Shaping a minibinder for an NlpC/P60 family protein

The target is an NlpC/P60 family protein from Lachnospiraceae, or possibly one domain of it. The site is a largely hydrophobic surface where helices meet strands, with charged and polar loops at its rim.

The target sequence: MQFVGNPYVYGGTSLTNGADCSGFVMSVYKNFGVSLPHSSSADRNVGTDVGGLENAQPGDIVCYTGHVGIYIGDGQIVHASTASTGIKISEADYRTPVAVRRVLP

The starting binder, a helical minibinder of 75 residues: GSESEEESSEEAEEEVMLLLLTLAVAIRIRPSPEILRRYLRKARRKVEESGNPKFKRIFRKLEKKAEKAIAELEQ

The predicted pose of the binder on its target:
């Protein structure tokens, strides 16, 4: 991602070139200076538990069995599907989340 | 596939998804009112160009949060 004039958010990493679900999440947060594991199962334990989707805020990490995405509001996540090399938006509850984690202040 | 408008539209939609995600994270990081406004303008323009009603709904909710964040920073 490339964003003019922001030292926290500027390009240099391809987010569409073969990224898996946790690799996508890791790469997004790397651009903001937050280090996350390249493991969807480990992502279940990062930051703080917000107690479910009803408490989700944009930026929160939504974890599923074998998958992970980033909440962007309006009940939606952005994620790299394992059935596709691209990114997509899906309902955050398209599967039952096993955790919702917050790693931003 | 071909290098048709459909493939160009897919790339444009991916850009919008990434802009919405970046805006969502930026609202929490709060780098500055100026930077937040810059993200808002770029996301608004690309969301409108996409014509996609799902992107518009997501953007409108993020816009409200970004405007609140800007107001709090400028206090």
């Amino acid at each position: 991602m490339q964003f003019v004039g922001n030292p926290y958010v500027y390009g240099g990493t391809s987010l569409t070139n073969g990224a898996d679900c946790s690799g996508f999440v890791m790469s997004v947060y790397k651009n903001f200076g937050v280090s996350l594991p390249h493991s969807s199962s480990a992502d279940r334990n990062v930051g703080t538990d917000v107690g479910g989707l009803e408490n989700a805020q944009p930026g929160d990490i939504v974890c599923y069995t074998g998958h992970v995405g980033i909440y962007i509001g309006d009940g939606q996540i952005v994620h790299a599907s394992t059935a596709s090399t691209g990114i997509k938006i899906s309902e955050a509850d398209y599967r039952t989340p096993v955790a919702v984690r917050r790693v931003l202040p | 596939g071909s290098e048709s408008e459909e493939e160009s539209s897919e790339e444009a939609e991916e850009e919008v998804m990434l802009l919405l995600l970046t805006l969502a994270v930026a609202i929490r990081i709060r780098p500055s009112p100026e930077i937040l406004r810059r993200y808002l303008r770029k996301a608004r323009r690309k969301v409108e160009e996409s014509g996609n009603p799902k992107f518009k709904r997501i953007f409108r909710k993020l816009e409200k949060k970004a405007e609140k964040a800007i107001a709090e920073l400028e206090q």

The structures and effects described here come from computational prediction, not measurement, and real binding may differ.

The binder's first helix lies across the site, with L21 against target F24, V28, I70, I72 and V78. Its second helix reaches target F3, and its third runs past target P58 and D74. Each trial makes one or more swaps in the current lead, the best design so far, and is judged against it.

Trial 1 is E14Y, in the first helix, where the glutamate rests on target I87. With this swap installed, the binder is predicted to be inferior, and the starting design stays. The tyrosine keeps I87, adds target G86 and hydrogen bonds to the backbone of target L15. These contacts do not explain the decline, but they show that touching more of the target need not help.

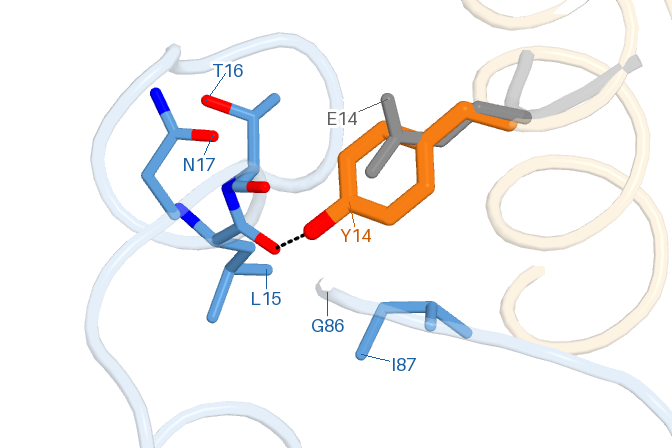
E14Y near target L15, G86 and I87, with the old side chain gray, the new one orange and target residues blue. Throughout, dashed lines are the polar contacts of just the one model drawn; the discussion ignores those that don't recur across predictions.

Trial 2 is M17E, replacing a first-helix methionine that lies along target I87, K88 and I89. The predicted effect on binding is about neutral, and the current lead stands. The glutamate makes no lasting contact, and the binder sits differently. A charge probably suits this greasy strand poorly, but the changed pose makes the tie hard to interpret.

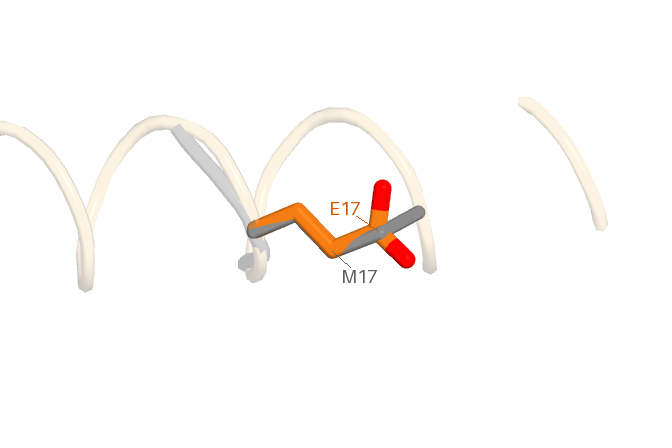
M17E, with the old binder laid onto the new pose and no target residue close enough to draw.

Trial 3 combines E14K and M17L, at the glutamate on target I87 and the methionine along target I87, K88 and I89. The predicted binding outlook is strongly positive, and both swaps are carried forward. K14 still rests on I87, while L17 trades I87 for target V78 and keeps K88 and I89. Elsewhere, binder L20 gains target I72 and binder T22 gains target F32, while binder A24 leaves I72 and binder I58 leaves I89. Leucine may fit the strands more snugly than flexible methionine, but neither swap can be credited alone.

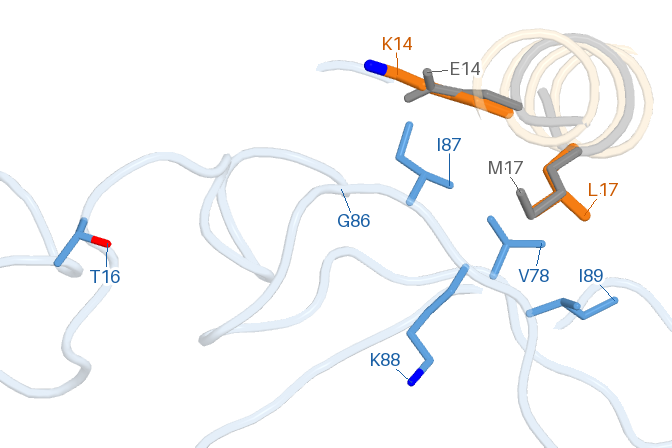
E14K and M17L near target V78, I87, K88 and I89.

Trial 4 is A24I, at a first-helix alanine touching target P58. Grafting it onto the current lead is predicted to loosen its grip greatly, so it is dropped. The isoleucine reaches both P58 and target I72, but binder L20 and L21 lose I72, and binder L18 loses target F24. The larger side chain seems to act as a wedge, gaining a contact at its neighbors' expense.

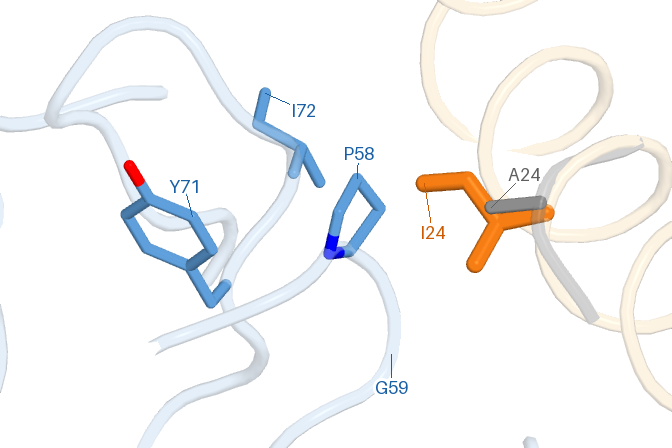
A24I near target P58 and I72, with the old binder laid onto the new pose.

Trial 5 is I29N, at the end of the first helix, where isoleucine meets target F32 and L104. Predicted affinity falls far below that of the current lead. The asparagine keeps only F32, while binder V25 loses L104 and binder L20 loses target I72. A polar amide is probably a poor neighbor for this nonpolar patch, and asparagine also tends to destabilize helices.

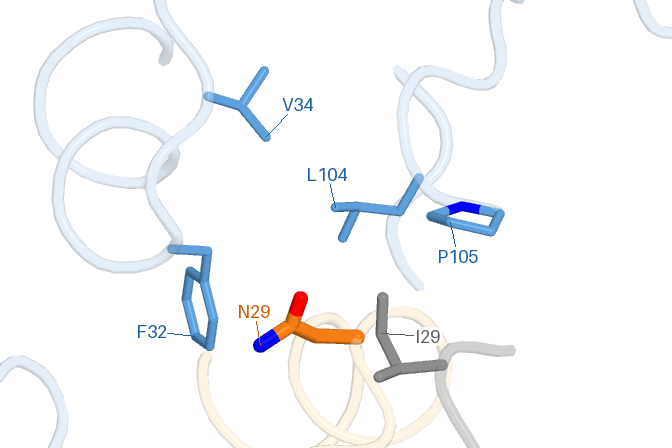
I29N near target F32 and L104.

Trial 6 pairs L21F with V25S in the first helix. The leucine sits among target F24, V28, I70, I72 and V78, and the valine meets target Y29, F32 and L104. With both installed, the binder is expected to be far inferior. It has no reliable placement, so there are no new contacts to read. The ring may crowd the center of the site, or the serine may leave a polar gap.

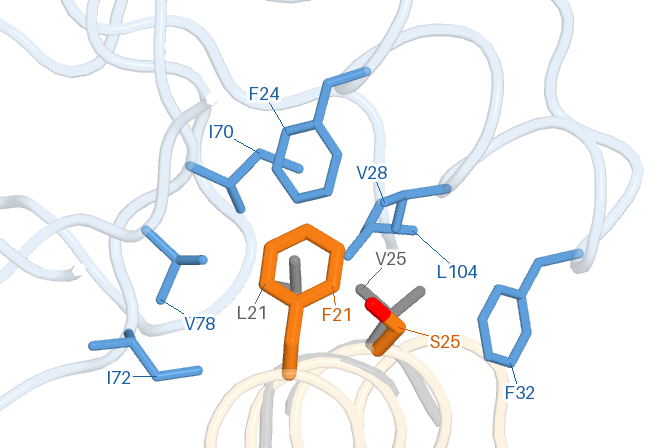
L21F and V25S near target F24, V28, F32 and I72, with the variant laid onto the earlier pose.

Trial 7 is L17Q, at the leucine against target V78, K88 and I89. For binding to the target, the prediction is highly unfavorable. The binder shifts to another pose, where the glutamine only grazes target G12. Glutamate here also changed the pose, which suggests that a nonpolar side chain holds the helix in place. Glutamate's tie was against the weaker starting design, so the two outcomes need not conflict.

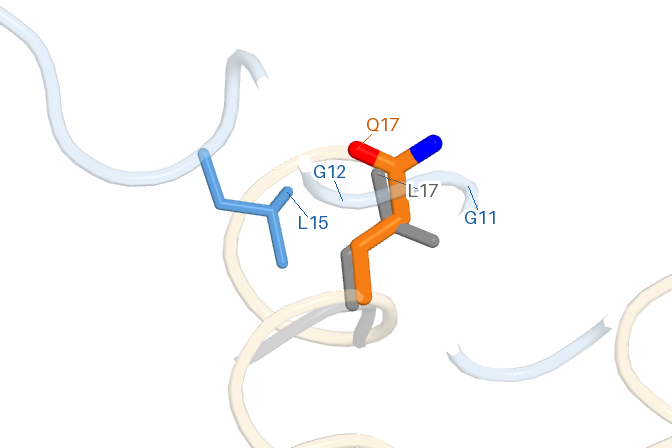
L17Q near target G11, G12 and L15, with the old binder laid onto the new pose.

Trial 8 is R28W, late in the first helix. The arginine lies against target L104 and hydrogen bonds to the backbone of target P105, though it sits near the like charge of target R102. The predicted outlook is strongly negative, and the binding pose becomes uncertain. Tryptophan removes the possible repulsion, but its rigid ring probably cannot copy arginine's combination of a slender stem and a hydrogen-bonding tip.

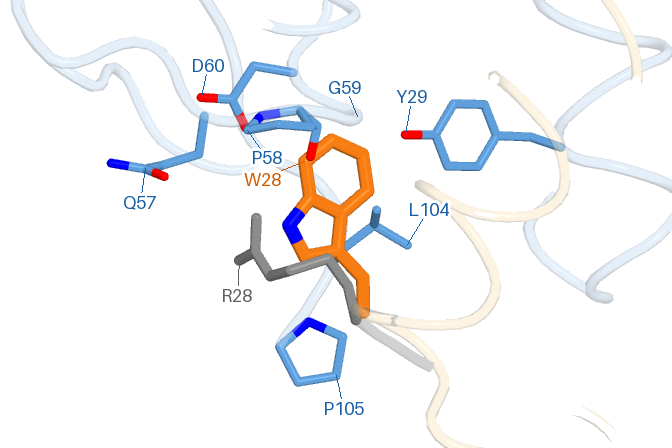
R28W near target D60, L104 and P105, with the variant laid onto the earlier pose.

Trial 9 joins V25Y and K65S. The valine faces target Y29, F32 and L104, and the third-helix lysine rests on target P58. Grafting the pair onto the current lead is predicted to weaken its hold severely, and no dependable pose emerges. Tyrosine may be too large for the valine's space, and serine may be too short to reach P58. Either could be responsible.

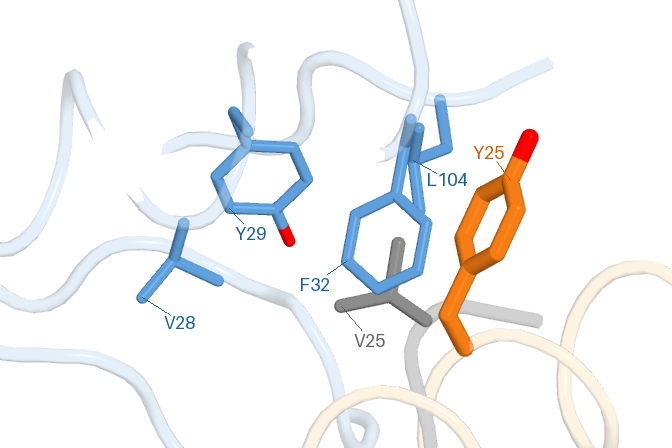
V25Y near target Y29, F32 and L104.

Trial 10 combines L18F and R57Q. The first-helix leucine touches target F24 and I87, and the third-helix arginine forms a salt bridge with target D74. The affinity forecast is a steep decline from the current lead, with the binder's position unresolved. Added bulk in the hydrophobic patch and the loss of a charge pair are both plausible causes.

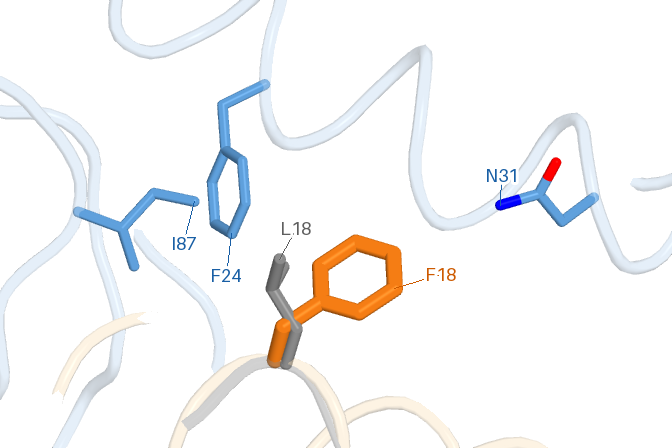
L18F near target F24 and I87, with the variant laid onto the earlier pose.

Trial 11 makes R28M and F55Y, changing the arginine at target L104 and P105 and a third-helix phenylalanine on target I89. With these installed, the binder is predicted to be much poorer, and it has no trustworthy pose. Methionine offers a long stem without arginine's hydrogen-bonding tip, while tyrosine brings a hydroxyl to a nonpolar contact. Their effects cannot be separated.

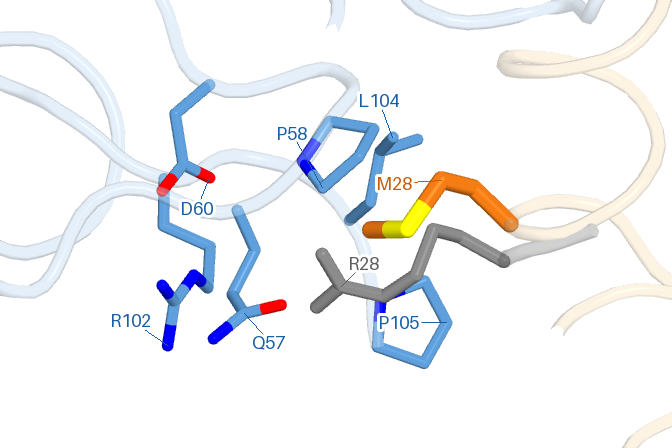
R28M near target R102, L104 and P105, with the variant laid onto the earlier pose.

Trial 12 couples R28S, at that same arginine, with L62I, at a third-helix leucine against target P58. The pair is computed to be very unfavorable for binding, and the docking is again uncertain. Serine probably cannot span the distance to target P105. Isoleucine branches closer to the backbone than leucine and may also alter the packing.

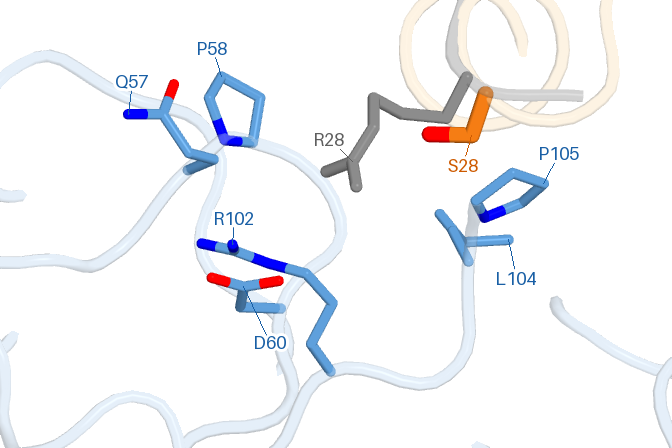
R28S near target R102, L104 and P105, with the variant laid onto the earlier pose.

Trial 13 is L62F alone, again at the leucine on target P58. The predicted binding outlook is much worse, with no credible arrangement of the complex. Phenylalanine is also hydrophobic, so shape is the likelier problem. Its ring may not fit against the target's loop or between the binder's own helices.

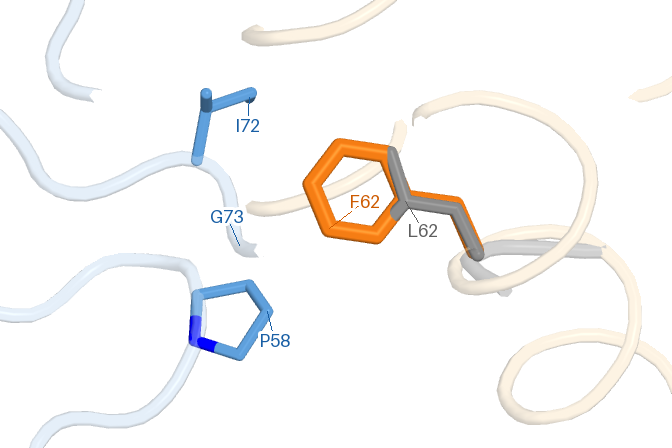
L62F near target P58, I72 and G73, with the variant laid onto the earlier pose.

Trial 14 brings together L20D and I29T in the first helix, where the leucine touches target I72 and the isoleucine touches target F32 and L104. Adding them to the current lead is expected to loosen its grip sharply, and the pose is left in doubt. Both put polar groups beside hydrophobic surface, and a partly buried aspartate could be especially costly, though neither swap is isolated.

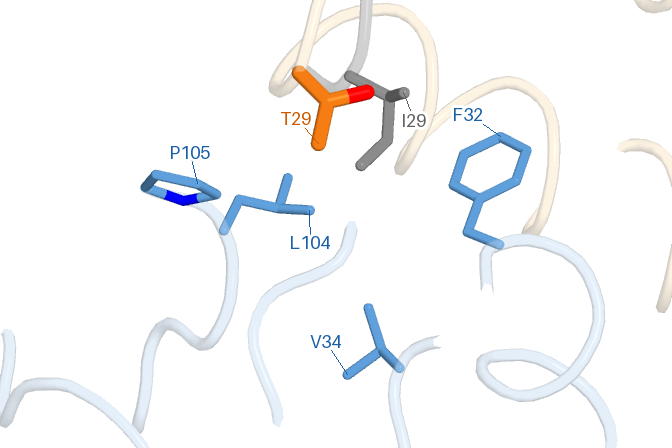
I29T near target F32 and L104.

Trial 15 is A24T with I58T. The alanine touches target P58, and the third-helix isoleucine lies on target I72 and Q76. Predicted affinity drops well below that of the current lead, and no firm placement is found. Threonine may crowd position 24, as isoleucine seemed to, or cover I72 poorly from position 58.

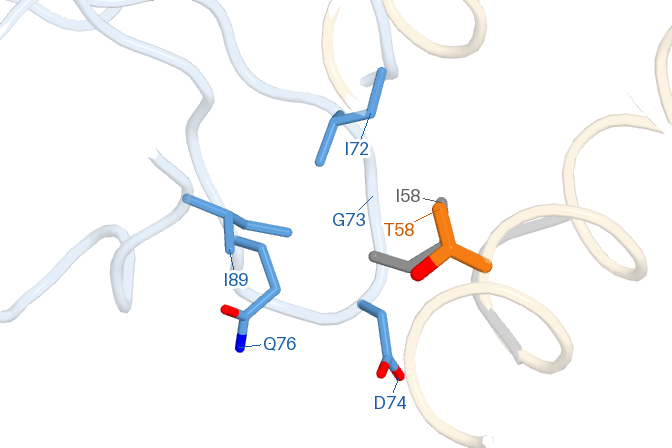
I58T near target I72, D74 and Q76, with the variant laid onto the earlier pose.

Trial 16 is R28A, trimming the arginine that meets target L104 and P105 beside target R102. With alanine installed, the binder is predicted to be far weaker, and its pose is unreliable. Since both a small and a large replacement fare badly on their own, bulk alone is an unlikely explanation. Arginine's reach and backbone hydrogen bond seem to outweigh any repulsion from R102.

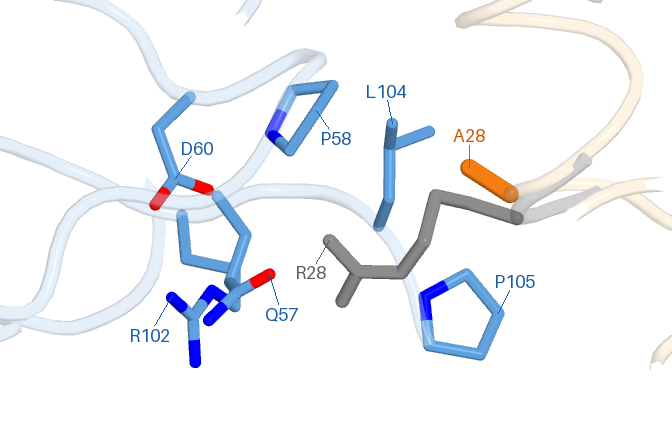
R28A near target R102, L104 and P105, with the variant laid onto the earlier pose.

Trial 17 is I29A, at the isoleucine against target F32 and L104. The predicted effect on binding is favorable, and this variant becomes the current lead. Alanine keeps only F32. Binder A24 regains target I72 and binder I58 gains target D74, while binder L20 loses I72 and binder V25 loses L104. Asparagine here gave up the same contacts with the opposite outcome, so those losses do not explain the difference. A small, nonpolar residue that favors helices may let the binder settle more closely.

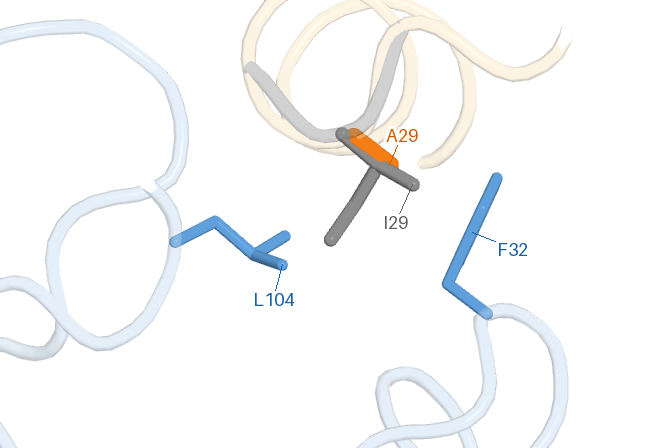
I29A near target F32 and L104, with the old binder laid onto the new pose.

The best design overall carries E14K, M17L and I29A. It is predicted to bind far better than the starting design, and its interface is modelled with confidence.

Its sequence: GSESEEESSEEAEKEVLLLLLTLAVAIRARPSPEILRRYLRKARRKVEESGNPKFKRIFRKLEKKAEKAIAELEQ

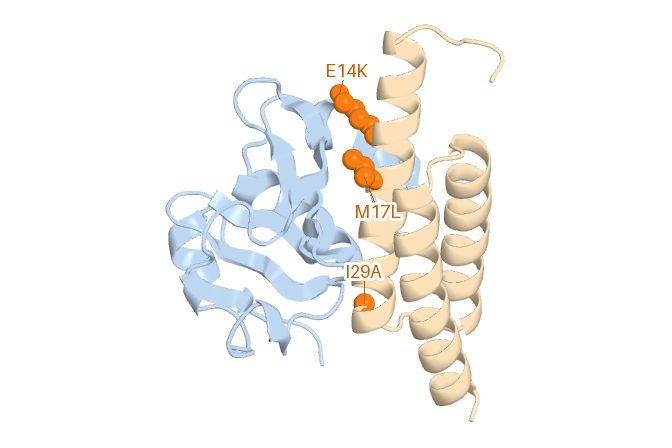
The final complex, with the target pale blue, the binder pale orange and the side chains that differ from the start as orange spheres.

For this target, the predictions favor a closely fitted, nonpolar face on the binder's first helix. L17 covers target V78, K88 and I89, L18 meets target F24 and I87, L21 fills the center, and V25 meets target Y29 and F32. Alanine is favored at binder positions 24 and 29, against target P58 and F32 respectively. Binder position 28 appears to need arginine, lying along target L104 and bonding to the backbone of target P105.

On the third helix, the favored design keeps I58 on target I72 and L62 on target P58, with R57 and K61 forming salt bridges to target D74. The evidence for binder positions 18, 21, 25, 57 and 58 comes only from paired swaps, and K61 is untested. The predictions argue against polar side chains at binder positions 17 and 29, extra bulk at 24, aromatic rings at 14 and 62, and replacing R28 merely to remove a like charge.